# A nanobody at the surface of a Chryseolinea DUF4878 protein

The target, a DUF4878 domain-containing protein from Chryseolinea (possibly one domain of it): MRYFLQILTITTAFILFSCGSDSPEGTVKQFLKNIDNFEHDKAEACITENYRESLDNVKKASAGWSESKKETYKKVAKPYNILLKEKTDSTASVFVGLDTDGGMPMRTMFLLKKRNGRWLIDKSEEQF

The starting nanobody: QVQLQESGGGLVQPGGSLRLSCAASGSISSFERMGWYRQAPGKQRELVAAINKRGGTYYADSVKGRFTISRDNAKNTVYLQMNSLKPEDTAVYYCTASPAVFRYEYWGQGTQVTVSS

The predicted pose of the binder on its target:
């Protein structure tokens, strides 16, 4: 019984990952951290069903990477610039910028919804 | 993993045209952003043009009205149509692709464009 409850607790923890924040910009920050660490199951906890295809595209892009390539990526990752743009009781928009060396800055607007007291990423739009 | 191969570079006279192609080894519909950078000798690399998965485009001021970026998802290819070429357009042109806000980009090996009499 005790061992069975421990197994169930571990399984429940993996299934019910929390994004770990109660703010829109906190959710975005945690989502990007999970992506940069290749923790896709934890990243899934930060999104709505509407954003699942976008997360799947990210998974596909890194699916063939060696562990060495993943470790190199984590070492060279630069901080994101994250700015809350709009917030209502149930929706939010969060801007993310990333300057690249000698290249185009990445600029993304995340659109979030509040669900059961938690902010979740619902859409993203690349800004030009 | 995903490989980008540029083609279509070469030598052209001022006022001429070239079309660069960037063939991807996989589906480009999964990329949120694809683009072209260029680097002339002794200069920093600069962004020339970009296109997102919805077809929105960006152009550097120096190429607006002369260059057109486009994509063909069925052929997994991105194009840069370069018209009214000037000597200042001489550079190695690199194709890039990014899957999301992932900060890495795939880069091609580059193709030389030379605009000279």
């Amino acid at each position: 019984m005790r061992y069975f409850l421990q197994i169930l607790t571990i399984t429940t923890a993996f299934i019910l990952f929390s994004c770990g924040s109660d703010s829109p910009e906190g959710t975005v920050k945690q989502f990007l951290k999970n992506i940069d660490n290749f923790e896709h199951d934890k990243a899934e906890a930060c999104i709505t069903e509407n954003y699942r295809e976008s997360l799947d595209n990210v998974k596909k892009a890194s699916a063939g990477w060696s562990e060495s390539k993943k470790e190199t990526y984590k070492k060279v990752a630069k901080p994101y610039n994250i700015l809350l743009k709009e917030k209502t009781d149930s929706t939010a928009s969060v801007f993310v910028g990333l300057d690249t060396d000698g290249g185009m800055p990445m600029r993304t607007m995340f659109l979030l919804k509040k669900r059961n007291g938690r902010w979740l990423i619902d859409k993203s739009e690349e800004q030009f | 993993q995903v490989q980008l191969q540029e083609s279509g570079g070469g030598l052209v006279q001022p006022g001429g045209s070239l079309r660069l192609s960037c063939a991807a080894s996989g589906s480009i519909s999964s990329f949120e952003r694809m683009g072209w950078y260029r680097q002339a000798p002794g200069k920093q690399r600069e962004l020339v043009a970009a296109i997102n998965k919805r077809g929105g485009t960006y152009y550097a001021d120096s190429v607006k009205g002369r260059f057109t970026i486009s994509r063909d998802n069925a052929k997994n290819t991105v194009y840069l149509q370069m018209n009214s070429l000037k000597p200042e357009d001489t550079a190695v042109y690199y194709c890039t692709a990014s899957p999301a806000v992932f900060r890495y980009e795939y880069w091609g090996q580059g193709t030389q464009v030379t605009v000279s009499s």

The site spans target helices carrying Asp36, Ala61 and Tyr73, and strands and loops carrying Met106, Glu126 and Phe128. All structures and outcomes here are computed, not measured, and real binding may differ.

Numbering is sequential along each chain. Replaced residues are the binder's, and the residues they contact are the target's. Each trial is compared with the parent sequence, the best design so far.

## The CDR2 and CDR3 loops

Binder Asn52 lies against target Phe128, while Tyr104 rests on Trp65 and Tyr73 and hydrogen-bonds to the Ala61 backbone. Is predicted binding preserved with serine in place of Asn52 and asparagine in place of Tyr104?

Result: No, it's reduced. The variant has no reliable pose, so its contacts are unknown. Losing the aromatic ring may matter, but the replacements cannot be separated.

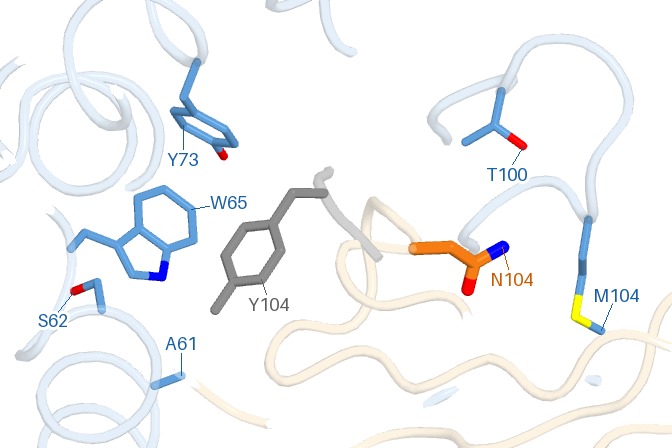
Asparagine in place of Tyr104, laid onto the parent's pose near target Ala61, Trp65 and Tyr73, with the old side chain gray, the new one orange and target residues blue. Here and below, any dashes link polar atoms that lie close in one sampled model; the text follows the consensus of the predictions, so the two can differ.

Binder Gly56 grazes target Phe128. Is the target expected to be bound less tightly with serine in place of Gly56?

Result: No, more tightly, and this becomes the parent sequence. Serine also only grazes Phe128, though binder Phe102 gains contact with target Met106. Serine may restrain CDR2, since it is less flexible than glycine.

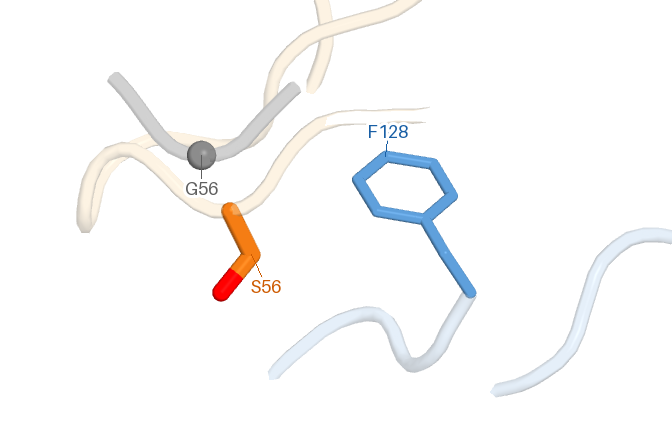
Serine in place of Gly56, beside target Phe128.

Binder Arg54 forms a salt bridge with target Glu125, and Phe102 lies against Tyr80 and Met106. With aspartate in place of Arg54 and tryptophan in place of Phe102, is predicted binding stronger or weaker?

Result: Neither; about equal, so the parent stays. Aspartate makes no lasting contact, while tryptophan reaches Phe31, Ile35, Val58, Met106 and Phe110. Broader hydrophobic contact may offset the lost salt bridge.

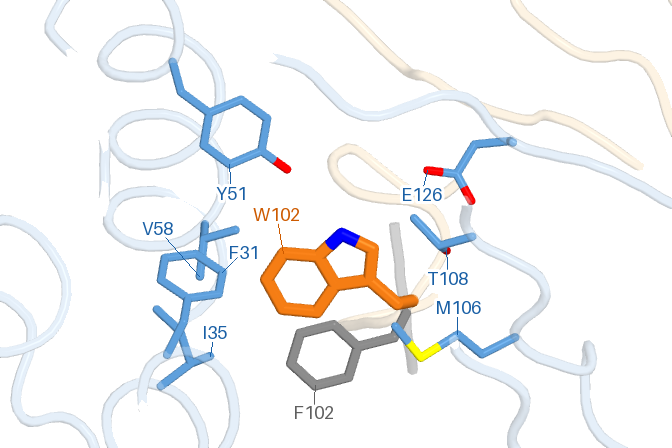
Tryptophan in place of Phe102, among target Phe31, Ile35, Val58 and Met106.

Binder Thr57 only brushes target Phe128. Is modelled binding preserved with tyrosine in place of Thr57?

Result: Yes, essentially preserved, and the parent stays. The ring gets no better hold on Phe128, suggesting a peripheral position.

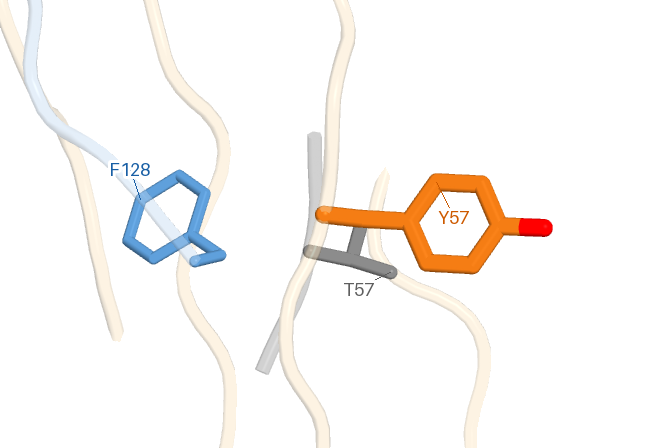
Tyrosine in place of Thr57, beside target Phe128.

Binder Tyr104 sits against target Val58, Ala61, Trp65 and Tyr73. Is the target expected to be bound less tightly with methionine in place of Tyr104, plus tyrosine again in place of Thr57?

Result: Yes, less tightly. Methionine keeps the other contacts but loses Trp65. Since Tyr57 alone changes little, the likely cause is the missing ring at 104.

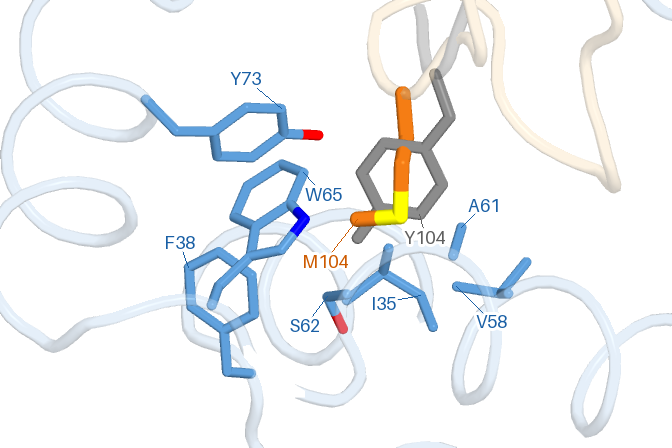
Methionine in place of Tyr104, near target Val58, Ala61, Trp65 and Tyr73.

## The CDR1 edge and the tip of CDR3

Binder Ser27 skims target Lys60, and Phe102 contacts Tyr80 and Met106. With alanine in place of Ser27 and isoleucine in place of Phe102, is predicted binding stronger or weaker?

Result: Neither; about equal, so neither is kept. Alanine still skims Lys60, and isoleucine only brushes Ile35 and Met106. In this parent, position 102 seems to tolerate varied hydrophobic shapes.

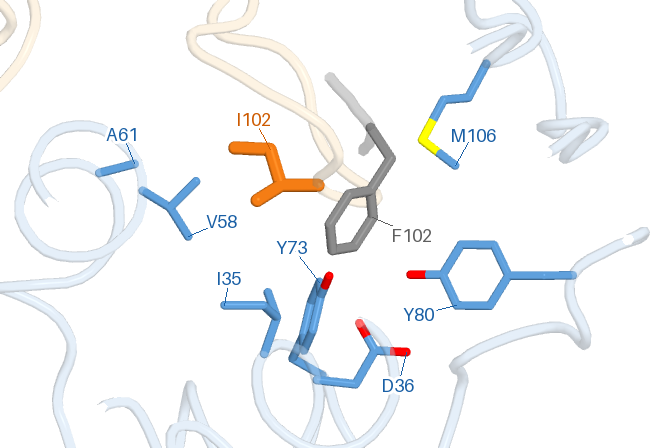
Isoleucine in place of Phe102, near target Ile35, Tyr80 and Met106.

Binder Ser29 hydrogen-bonds to target Glu53 and Asn57. Binder Arg103 forms a salt bridge with Asp36, hydrogen-bonds to Tyr80 and lies along Tyr73, Ala77 and Leu98. Is predicted binding preserved with aspartate in place of Ser29 and methionine in place of Arg103?

Result: No, it's reduced. The pose shifts, aspartate has no stable partner, and methionine settles against Ile35 and Phe38. Either could be responsible: aspartate may be repelled by Glu53, and methionine cannot form a salt bridge.

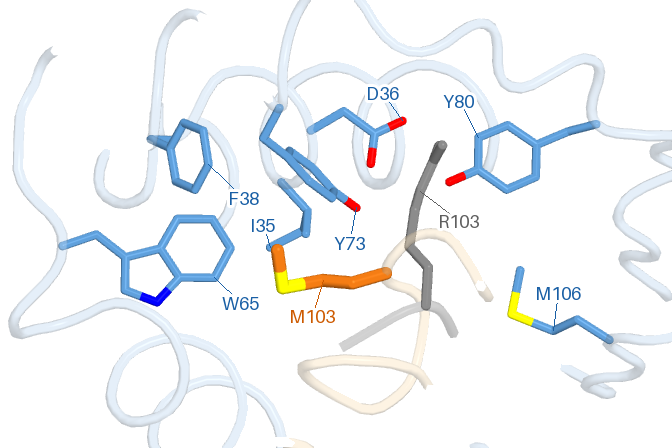
Methionine in place of Arg103, near target Ile35, Asp36, Phe38 and Tyr80.

Binder Glu32 lightly contacts target Ser54 and Ser124, and Ser56 grazes Phe128. Is the target expected to be bound less tightly with tyrosine in place of Glu32 and glutamate in place of Ser56?

Result: Yes, less tightly. Tyrosine hydrogen-bonds to Ser54 and glutamate leans on Phe128, but binder Asn52 loses its bond to the Glu126 backbone and Arg54 no longer packs against Glu125. The new contacts may come at the expense of CDR2's fit.

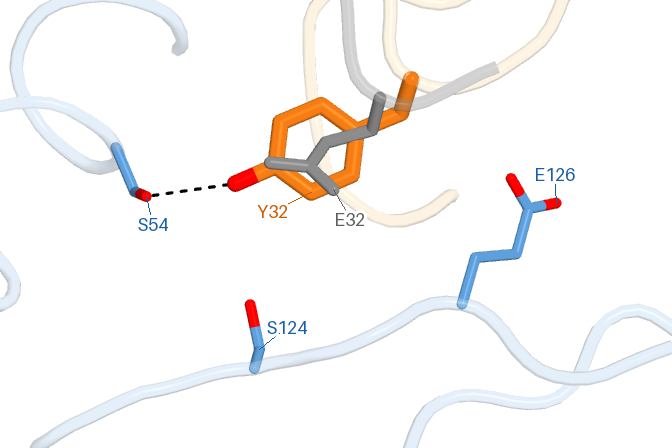
Tyrosine in place of Glu32, near target Ser54, Ser124 and Glu126.

Binder Ser98 has no lasting target contact, while Arg103 pairs with Asp36 and lies along Tyr73. With threonine in place of Ser98 and glycine in place of Arg103, is predicted binding stronger or weaker?

Result: Weaker. Threonine finds no partner either, and glycine only skims Tyr73. Losing arginine's charge and long side chain is the likelier cause, though it is not isolated.

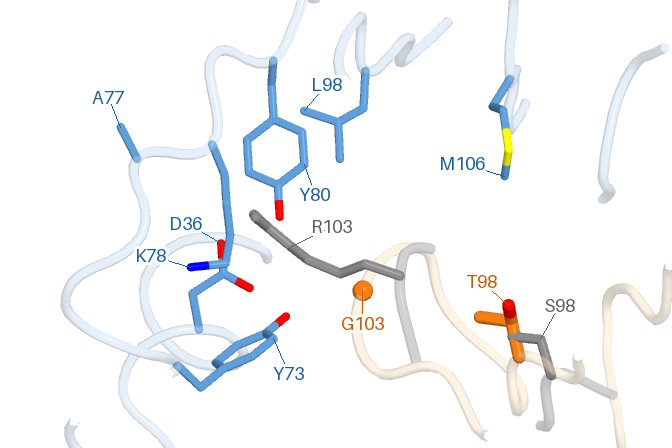
Glycine in place of Arg103 and threonine in place of Ser98, with target Asp36, Tyr73, Tyr80 and Met106.

## The acidic strand and the helical face

Binder Arg54 pairs with target Glu125, and Tyr104 rests on Val58, Ala61, Trp65 and Tyr73. Is predicted binding preserved with phenylalanine in place of both Arg54 and Tyr104?

Result: Preserved and greatly improved, making this the parent sequence. Phe54 lies against Glu125 without a salt bridge, and Phe104 stays on Trp65 and Tyr73. Binder Val101 gains target Leu32, and Phe102 trades Met106 for Ala61. A ring without a hydroxyl may suit the aromatic patch better, but neither replacement can be credited alone.

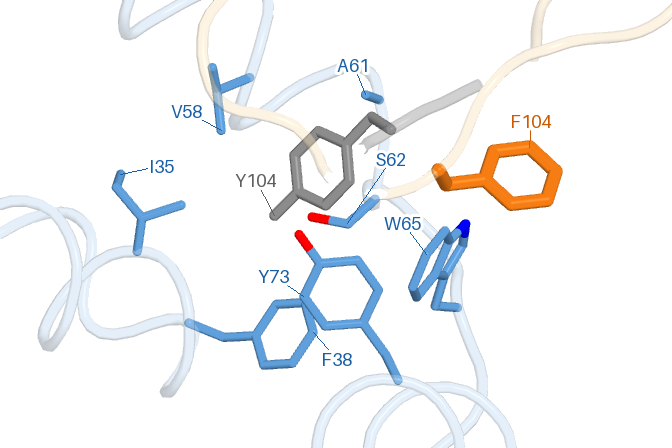
Phenylalanine in place of Tyr104, near target Val58, Ala61, Trp65 and Tyr73.

Binder Glu32 lies against target Glu125 and Glu126, and Asn52 hydrogen-bonds to Glu125 and touches Phe128. Both bond to the Glu126 backbone. Is the target expected to be bound less tightly with aspartate in place of Glu32 and lysine in place of Asn52?

Result: Yes, far less tightly. Lysine forms a salt bridge with Glu125 and keeps the backbone bond, but aspartate loses contact and binder Phe54 leaves Glu125. Aspartate may be too short, and lysine may crowd its neighbours.

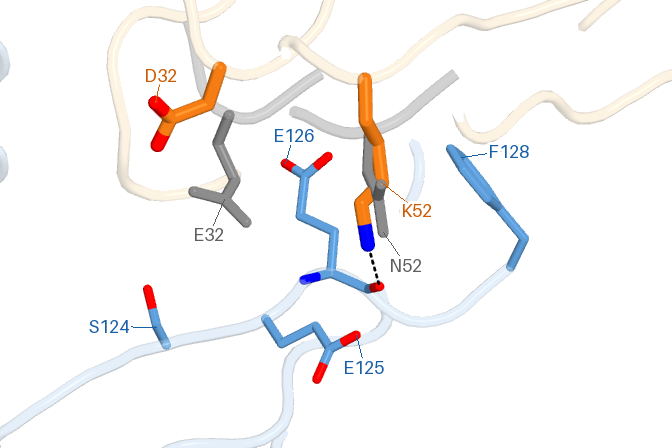
Lysine in place of Asn52 and aspartate in place of Glu32, beside target Glu125, Glu126 and Phe128.

Binder Ile28 rests on target Asn57 and Ala61, and Pro99 also touches Asn57. With asparagine in place of Ile28 and phenylalanine in place of Pro99, is predicted binding stronger or weaker?

Result: Much weaker. Phenylalanine still touches Asn57, but asparagine loses contact, the pose shifts, and CDR1's backbone hydrogen bonds to Asn57 and Lys60 disappear. Isoleucine's packing or proline's rigidity may be what holds the loops against this helix.

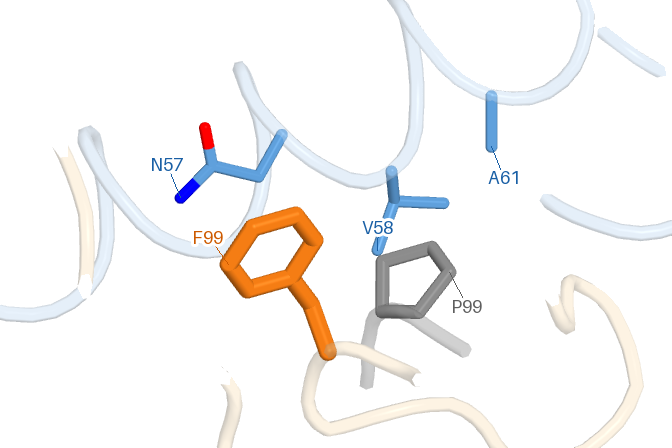
Phenylalanine in place of Pro99, near target Asn57, Val58 and Ala61.

## Around target Met106, Asn57 and Asp36

Neither binder Lys53 nor Ser98 makes a lasting target contact. Is predicted binding preserved with serine in place of Lys53 and threonine in place of Ser98?

Result: Preserved and improved, and both enter the parent sequence. Ser53 stays out of contact, while Thr98 reaches Met106, and binder Val101 trades target Leu32 for Leu98. Threonine's added methyl group may help, but it made no such contact alongside Gly103, and Ser53 could act indirectly.

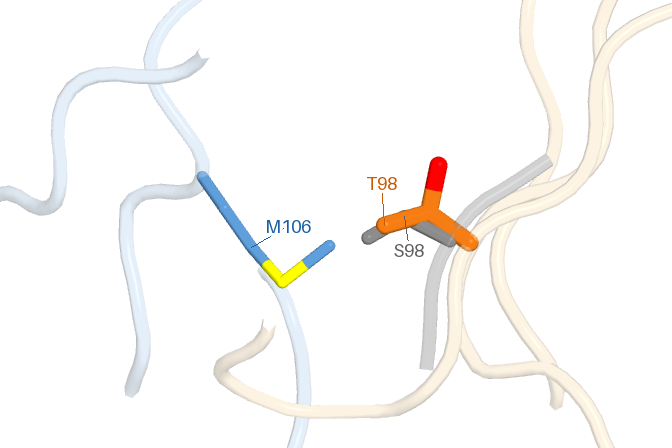
Threonine in place of Ser98, beside target Met106.

Binder Ser30 hydrogen-bonds to target Asn57 through both backbone and side chain, and Thr98 touches Met106. Is the target expected to be bound less tightly with glycine in place of Ser30 and valine in place of Thr98?

Result: Yes, far less tightly. Valine retains Met106, but glycine only brushes Asn57, and binder Ile28 and Ser29 lose contacts with that helix. This suggests a loosened CDR1, though valine may contribute.

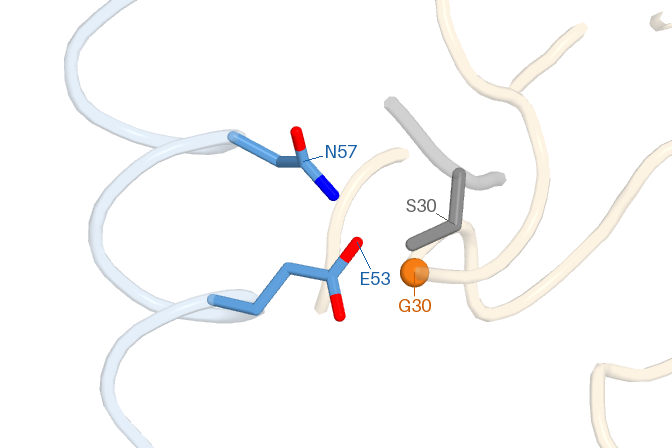
Glycine in place of Ser30, near target Glu53 and Asn57.

Binder Arg103 pairs with target Asp36, lies along Tyr73, Val76, Ala77 and Leu98, and hydrogen-bonds to Tyr73 and the backbones of Asp99 and Asp101. With proline in place of Arg103, is predicted binding stronger or weaker?

Result: Much weaker. Proline retains only packing against Tyr73. Like methionine and glycine, it cannot pair with Asp36, and it also lacks a backbone NH, so it probably breaks this network at several points.

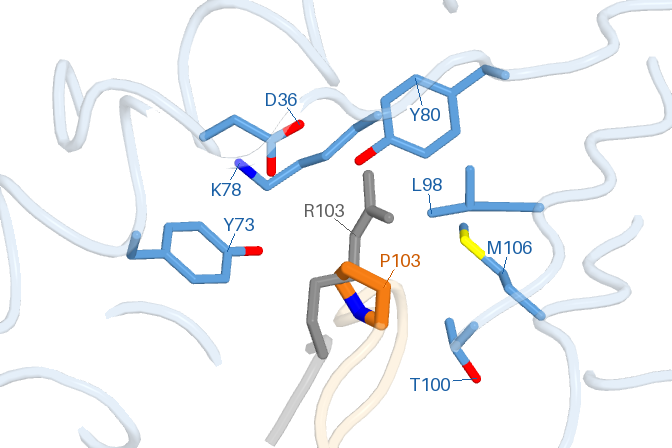
Proline in place of Arg103, near target Asp36, Tyr73 and Leu98.

## The whole interface

The best design carries Ser53, Phe54, Ser56, Thr98 and Phe104. It is predicted to bind far better than the starting nanobody, with a confidently modelled interface.

Its sequence: QVQLQESGGGLVQPGGSLRLSCAASGSISSFERMGWYRQAPGKQRELVAAINSFGSTYYADSVKGRFTISRDNAKNTVYLQMNSLKPEDTAVYYCTATPAVFRFEYWGQGTQVTVSS

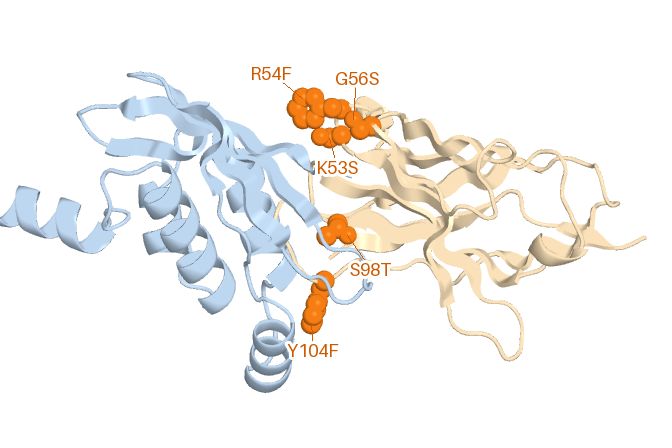
The final complex, with the target pale blue, the binder pale orange and side chains that differ from the start as orange spheres.

What does this target want from a binder? The predictions favor arginine at binder position 103, reaching target Asp36, and an aromatic ring at 104 against Trp65 and Tyr73, with phenylalanine in the best design. Hydrophobic side chains at 101 and 102 fill out this face, and Thr98 meets target Met106.

In CDR1, they favor keeping Ile28 for packing and Ser29 and Ser30 for hydrogen bonds to target Asn57. Along the acidic strand, binder Glu32 and Asn52 bond to the Glu126 backbone, Arg33 pairs with its side chain, and Phe54 rests on Glu125. Binder positions 27 and 57 appear tolerant.

The predictions disfavor removing the charge at 103 or the ring at 104, loosening CDR1 from its helix, and accepting a new salt bridge or hydrogen bond at the cost of neighbouring contacts. Most of these preferences come from paired replacements, so the role of each residue remains an inference.